# Mutating a nanobody against a CBS domain-containing protein from Myxococcales

Target sequence: MDATRVATVMTPFPYHVDAREDLRTAHGMMEQHDIRHLPVMRDGELAGIVSQRELEVAMSLMGERDPELRLPVWAICRRDPRKVELDASIVEVAEMMANEHIGSVLVTRKGKLAGIITTVDICRAFAELLRGNSPPDVVA

Starting nanobody, numbered sequentially along the chain: QVQLQESGGGLVQAGGSLRLSCVASGRNVAKNLNVWFRQAPGKERKFVAAIKDSRTFYAESVKGRFTISRDNAKNTVHLQMNSLKPEDTAVYYCHSYDVELPGHYWGKGTQVTVSS

A model of the two together, with the target as the first chain:
């Protein structure tokens, strides 16, 4: 497998939530599975993405214990998430995340959701690179 | 940068009606999640109503009495409040959330006081 391709660092087959689900349900799924980003689906198609931070901010603003909070996930999800195909470069994705200030990029195969790359995935891959590849000594 | 300004609050007798307006400037908010919140003295801020695209959402305590709407031509969100009760007394805040270019924008609030 080409070490520079996104498939080597992505989280495959990510958990996801239906766009009509309540914010609390989506937050519970993130806590249950210890994930920070959740693809949002509608009628089997990718509809967006939501982060744990965005959900927690929204729930805090709306009173997370308020039984009258009845907003669906799609109301706060990003509807045009950044996407790349399986053969995309890790460098391209990392630069995109840094330049656009985004914490995740979705990975598709022939237009269907295949994976997700988060800032954590990039950090993990970087740590593995450093442990496996000490910089060569520079000849003076 | 979106600036929001609420208006239409005031003192009203129980059973009466008020119409709140939230005028946005800077950027158009038609595609945002637009929300009304309220905060009674000493209490946490509470969700009242929201509008996104063609869908509306209401807190159970206001359902059937309040109607949220949007006038896209005037970049304005409204809250029609009917059958007002003393427990509706609060500062009402307009909030707009741009989900595509993430940002939360708040108005300064407008006082609604419902006397019994």

All structures and all gains, losses and neutral effects described here were computed, not measured.

1. The first mutant changed F to P at position 57 in the binder's CDR2, where the phenyl ring had rested against target L71, P72 and W74. It was predicted to bind worse, and the starting design remained the baseline. No reliable pose emerged, so its contacts are unknown. Proline lacks a backbone NH and restricts the chain, which may have distorted this part of CDR2.

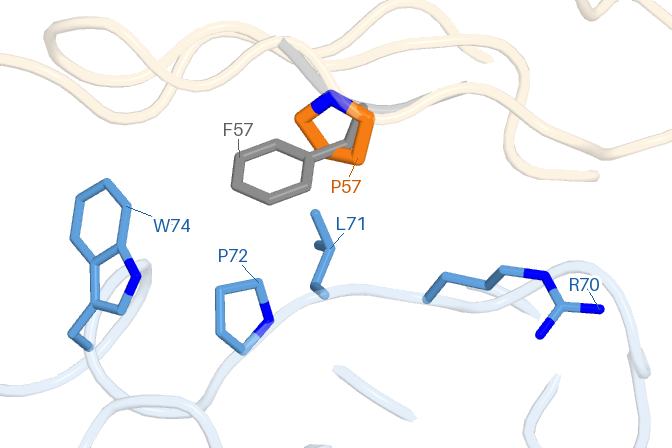
F to P at position 57, overlaid on the earlier pose near target R70, L71, P72 and W74, with the old side chain gray, the new one orange and target residues blue. Only one of the repeated predictions is pictured each time, with dashes for its possible hydrogen bonds; some don't hold up in repeat predictions, and the text doesn't count them.

2. This mutant combined D to E at position 53 and R to E at position 55 in CDR2 with P to L at position 102 in CDR3. D53 had formed a salt bridge with target R79, R55 had touched target W74 while lying near the like-charged R42, and P102 had made no lasting contact. Computed binding went up sharply, and this became the baseline. E53 kept its bridge, E55 bridged to both R42 and R79 and hydrogen-bonded to W74, and L102 met target E54. Turning repulsion into attraction at position 55 was a plausible cause, although no mutant tested it alone.

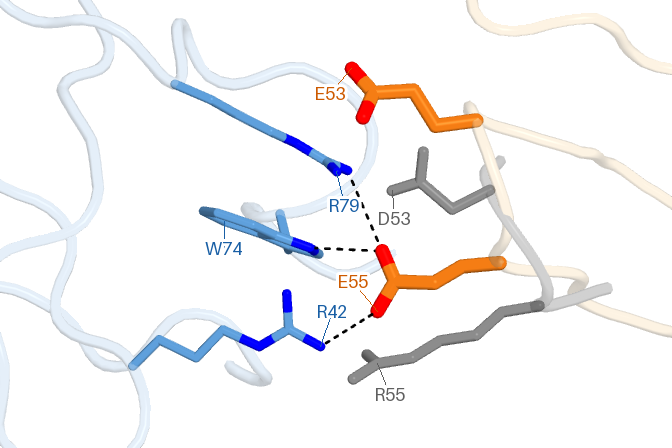
D to E at position 53 and R to E at position 55, with target R42, W74 and R79.

3. Next came K to R at position 52 and F to T at position 57, both in CDR2. In the baseline, K52 hydrogen-bonded to the backbone of target A75 and lay against R79, while F57 touched target L71, P72 and A75. The pair was predicted to bind more tightly and was carried forward. R52 hydrogen-bonded to the backbone of W74, A75 and C77, though it remained near the positive R79. T57 touched P72 and W74, and binder E55 lost its hydrogen bond to W74. Arginine's guanidinium group can donate to several carbonyls at once, which may have outweighed the repulsion, but T57 could also have contributed.

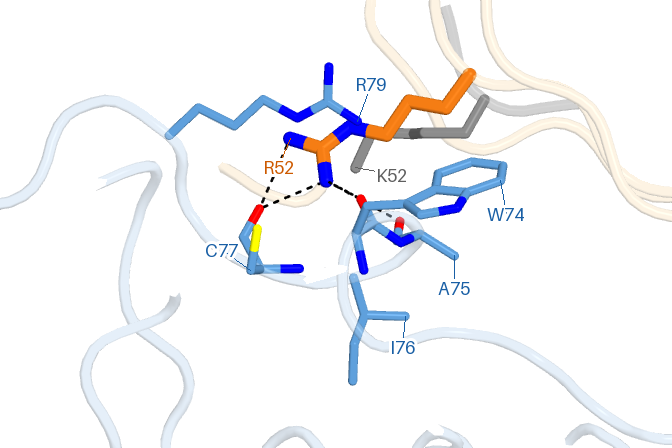
K to R at position 52, with target W74, A75, I76, C77 and R79.

4. The mutation H to D at position 104 replaced a CDR3 ring that had contacted V57 and L61 on a target helix. The modelled interface improved, making this the new baseline. D104 touched only L61, but binder L33 gained contact with target M62, and binder Y97 with A58 and L61. Aspartate is no natural partner for leucine, so the benefit was probably indirect: a smaller side chain may have let other residues settle against the helix.

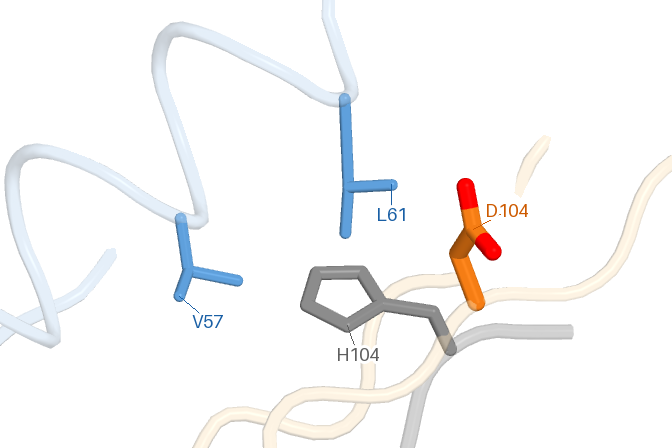
H to D at position 104, with target V57 and L61.

5. This mutant carried R to L at position 52, E to D at position 55 and, in CDR3, E to L at position 100. R52 had bonded to the target backbone, E55 had bridged to target R42 and R79, and E100 had lacked a steady partner. It was predicted to bind far more weakly and was discarded. D55 kept both bridges and L100 reached target R78. L52 still touched W74, A75 and R79, but a hydrocarbon side chain cannot hydrogen-bond, a likely source of the loss. Binder F47, T57 and S61 also lost contacts with target L71, P72 and E68, respectively.

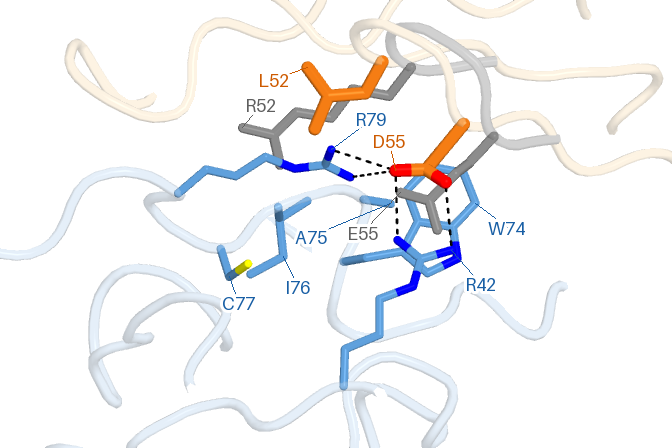
R to L at position 52 and E to D at position 55, with target R42, W74, A75, I76, C77 and R79.

6. In CDR1, A to S at position 30 was paired with N to D at position 32. Neither original residue had touched the target consistently. Computed binding stayed about level, and the baseline was retained. The replacements also lacked partners, which probably explained why extra polarity and charge mattered little. Binder L102 picked up target R53 and V57 without evident benefit.

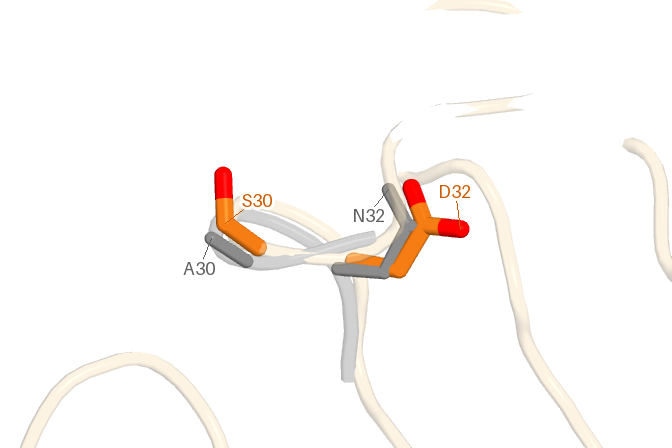
A to S at position 30 and N to D at position 32, with no target residue close enough to draw.

7. The mutation A to S at position 30 was then made alone, again replacing a methyl group with no regular target contact. The modelled interface was essentially unchanged, so the baseline stood. The serine hydroxyl found no steady partner on the target either.

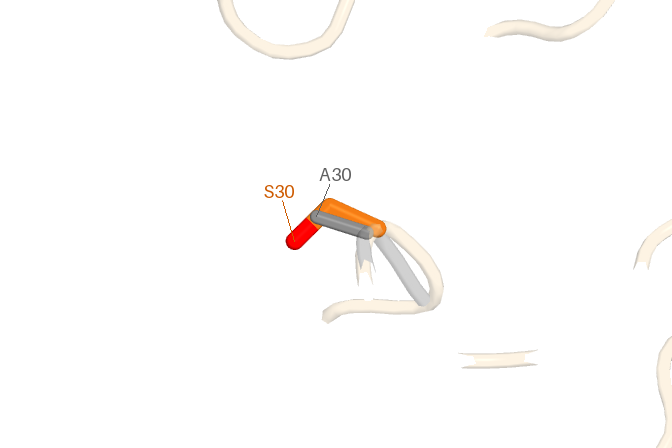
A to S at position 30, with no target residue close enough to draw.

8. Another single mutant revisited E to L at position 100, where the glutamate had held no stable contact. It was predicted to bind about as well as the baseline and was not kept. L100 only grazed target R78. This pointed to positions 52 and 55 as the likelier sources of the loss in mutant 5.

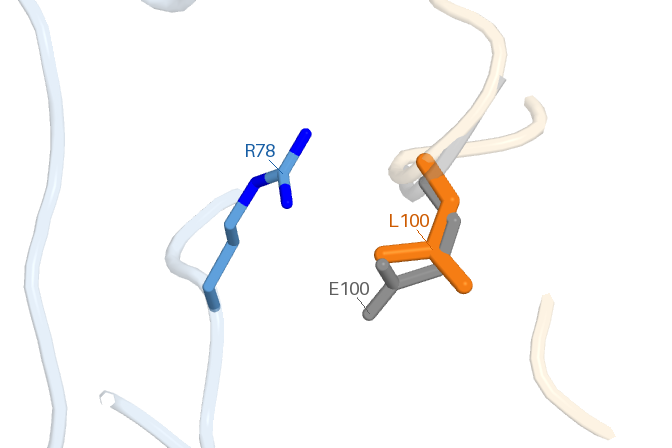
E to L at position 100, with target R78.

9. Here L to F at position 33 in CDR1 accompanied R to P at position 52. L33 had nestled against target M62 and A75, and R52 had bonded to the backbone of W74, A75 and C77. Computed binding went down steeply, and the mutant was dropped. Its pose was too uncertain to assign contacts. Proline could not have supplied arginine's hydrogen bonds, and phenylalanine may have crowded the interface, but the two effects could not be separated.

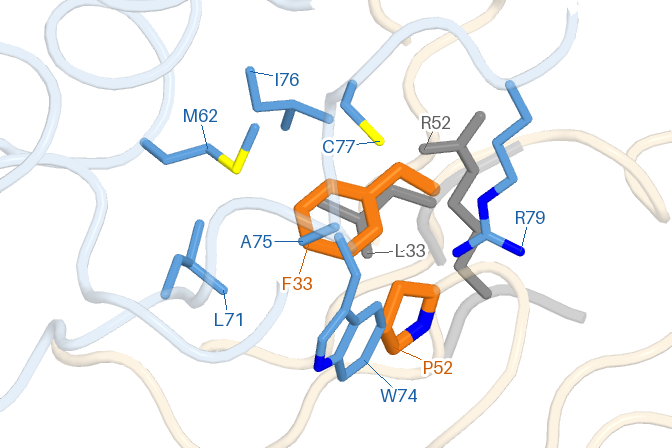
L to F at position 33 and R to P at position 52, overlaid on the earlier pose near target M62, L71, W74, A75, I76, C77 and R79.

10. The mutation L to E at position 101 altered a CDR3 residue with no persistent target contact. Predicted binding hardly moved, and the baseline stayed. E101 also went unpartnered. Tolerance of such different chemistry suggested that this side chain lay outside the binding surface.

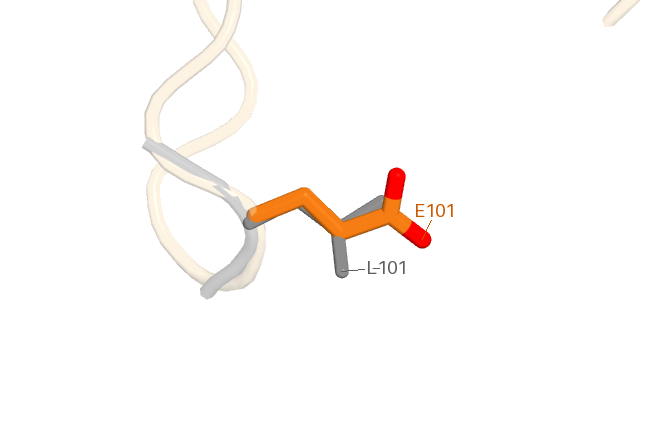
L to E at position 101, with no target residue close enough to draw.

11. In CDR1, V to I at position 29 slightly enlarged a side chain that had not engaged the target. The predicted effect was neutral, and the mutation was left behind. I29 likewise made no lasting contact, and a new contact between binder Y97 and target V57 apparently added little.

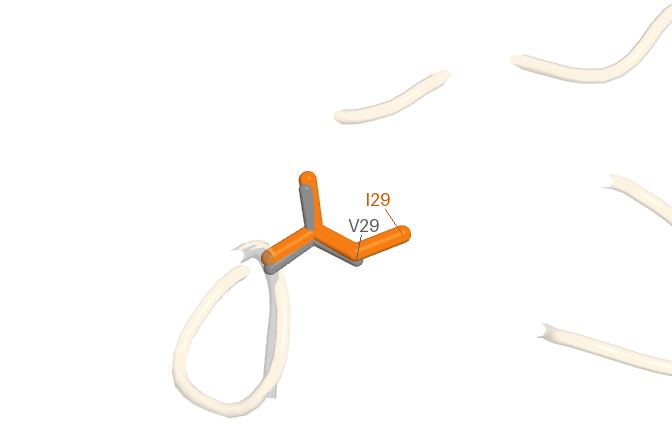
V to I at position 29, with no target residue close enough to draw.

12. This mutant joined R to W at position 52 with D to Y at position 104. R52 had gripped the target backbone, and D104 had touched target L61. The modelled interface deteriorated greatly, and neither mutation was kept. W52 lay against L71, P72, W74 and A75 without the backbone hydrogen bonds, while Y104 touched V57 and L61, as histidine once had. Binder E53 took over the R42 bridge from E55, and binder L33 and F47 lost target A75 and L71, respectively. The bulky rings may have displaced their neighbours while failing to replace arginine's bonds.

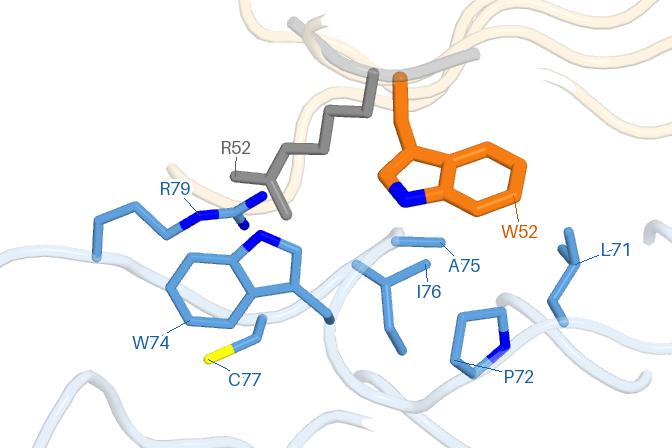
R to W at position 52, with target L71, P72, W74, A75, I76, C77 and R79.

13. The mutation R to N at position 52 came with Y to F at position 97 in CDR3. R52 had bonded to target W74, A75 and C77, and Y97 had covered target A58, L61, M62 and I76. Together they were predicted to impair binding severely, so the baseline held. F97 preserved the ring's contacts and added V57, whereas N52 bonded only to the backbone of W74. Asparagine's short reach seemed the likelier problem, although losing the tyrosine hydroxyl might also have mattered.

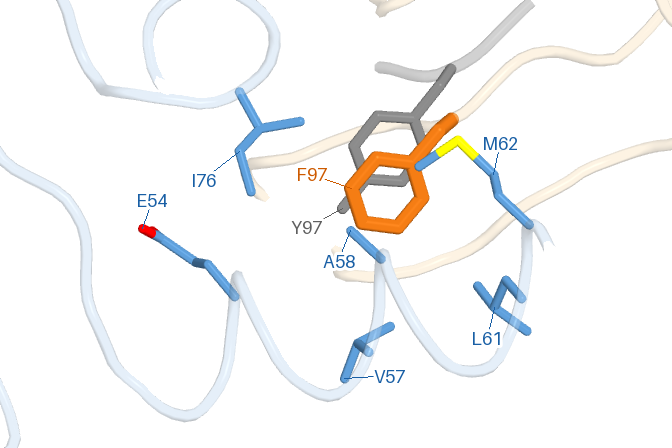
Y to F at position 97, with target E54, V57, A58, L61, M62 and I76.

14. This mutant combined V to Y at position 35 in CDR1, A to L at position 59 in CDR2 and L to I at position 102 in CDR3. V35 and A59 had brushed target M62 and E68, respectively, and L102 had leaned on target E54. It was predicted to bind worse and was set aside. Y35 pressed against M62, L59 had no steady partner, and I102 merely skimmed target V57. Binder F37 and H95 lost M62, binder S61 lost its hydrogen bond to E68, and binder R45 approached the like-charged target R65. The tyrosine may have crowded others away from M62, though no mutation was isolated.

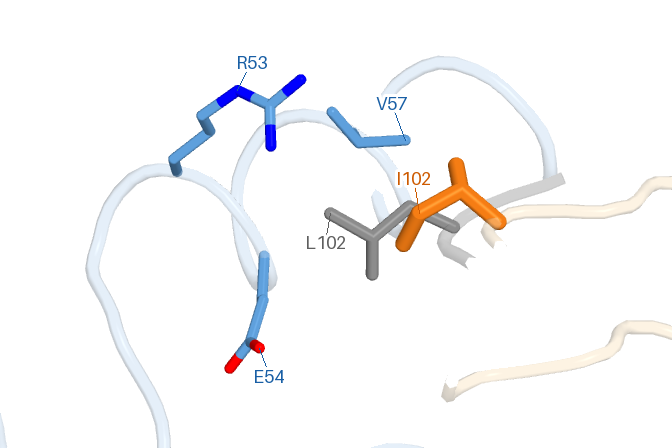
L to I at position 102, with target R53, E54 and V57.

15. The mutation T to I at position 56 replaced a CDR2 residue in glancing contact with target W74. Computed binding was much the same, and the baseline was kept. I56 touched W74 just as lightly, so its greater hydrophobicity probably went unused. Binder S61 lost its hydrogen bond to target E68 at no clear cost.

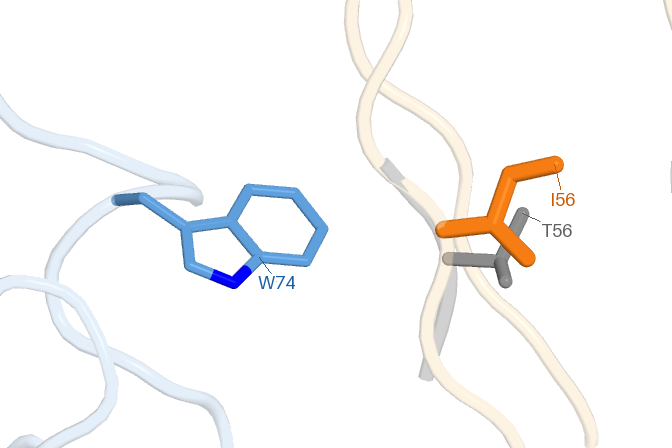
T to I at position 56, with target W74.

The best design was mutant 4, carrying R52, E53, E55, T57, L102 and D104. It had a confidently modelled interface and was predicted to bind far more tightly than the starting nanobody.

Final sequence: QVQLQESGGGLVQAGGSLRLSCVASGRNVAKNLNVWFRQAPGKERKFVAAIRESETTYAESVKGRFTISRDNAKNTVHLQMNSLKPEDTAVYYCHSYDVELLGDYWGKGTQVTVSS

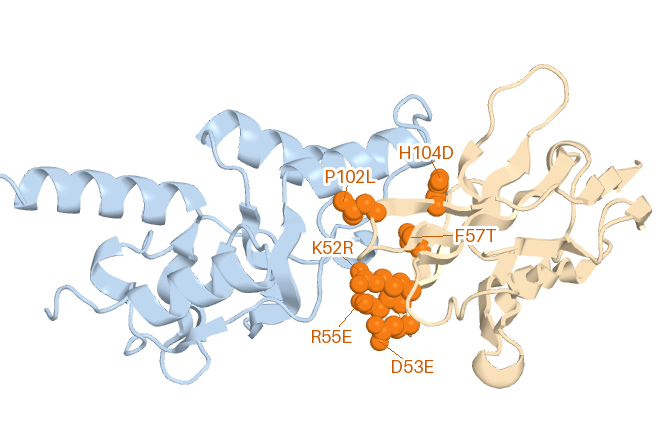
The final complex, with the target pale blue, the binder pale orange and side chains that differ from the start as orange spheres.

For this target, the predictions favored a CDR2 with arginine at position 52, donating hydrogen bonds to the backbone of target W74, A75 and C77. Every mutant that replaced this arginine was predicted to bind far worse, although each carried other mutations too. They also favored acidic residues at binder positions 53 and 55, facing target R79 and R42. Threonine at position 57 sufficed against target P72 and W74.

The other main patch was hydrophobic: binder L33, F37, H95, Y97 and V99 covered target A58, L61, M62, A75 and I76. Around it, framework F47 met target L69 and L71, binder L102 touched target E54, and the predictions preferred aspartate to histidine at position 104.

The predictions argued against proline at position 57 and, less directly, against a positive charge at position 55 or added bulk at positions 33, 35 and 104. The mutations tried at positions 29, 30, 32, 56, 100 and 101, which had little or no target contact, offered no computed gain.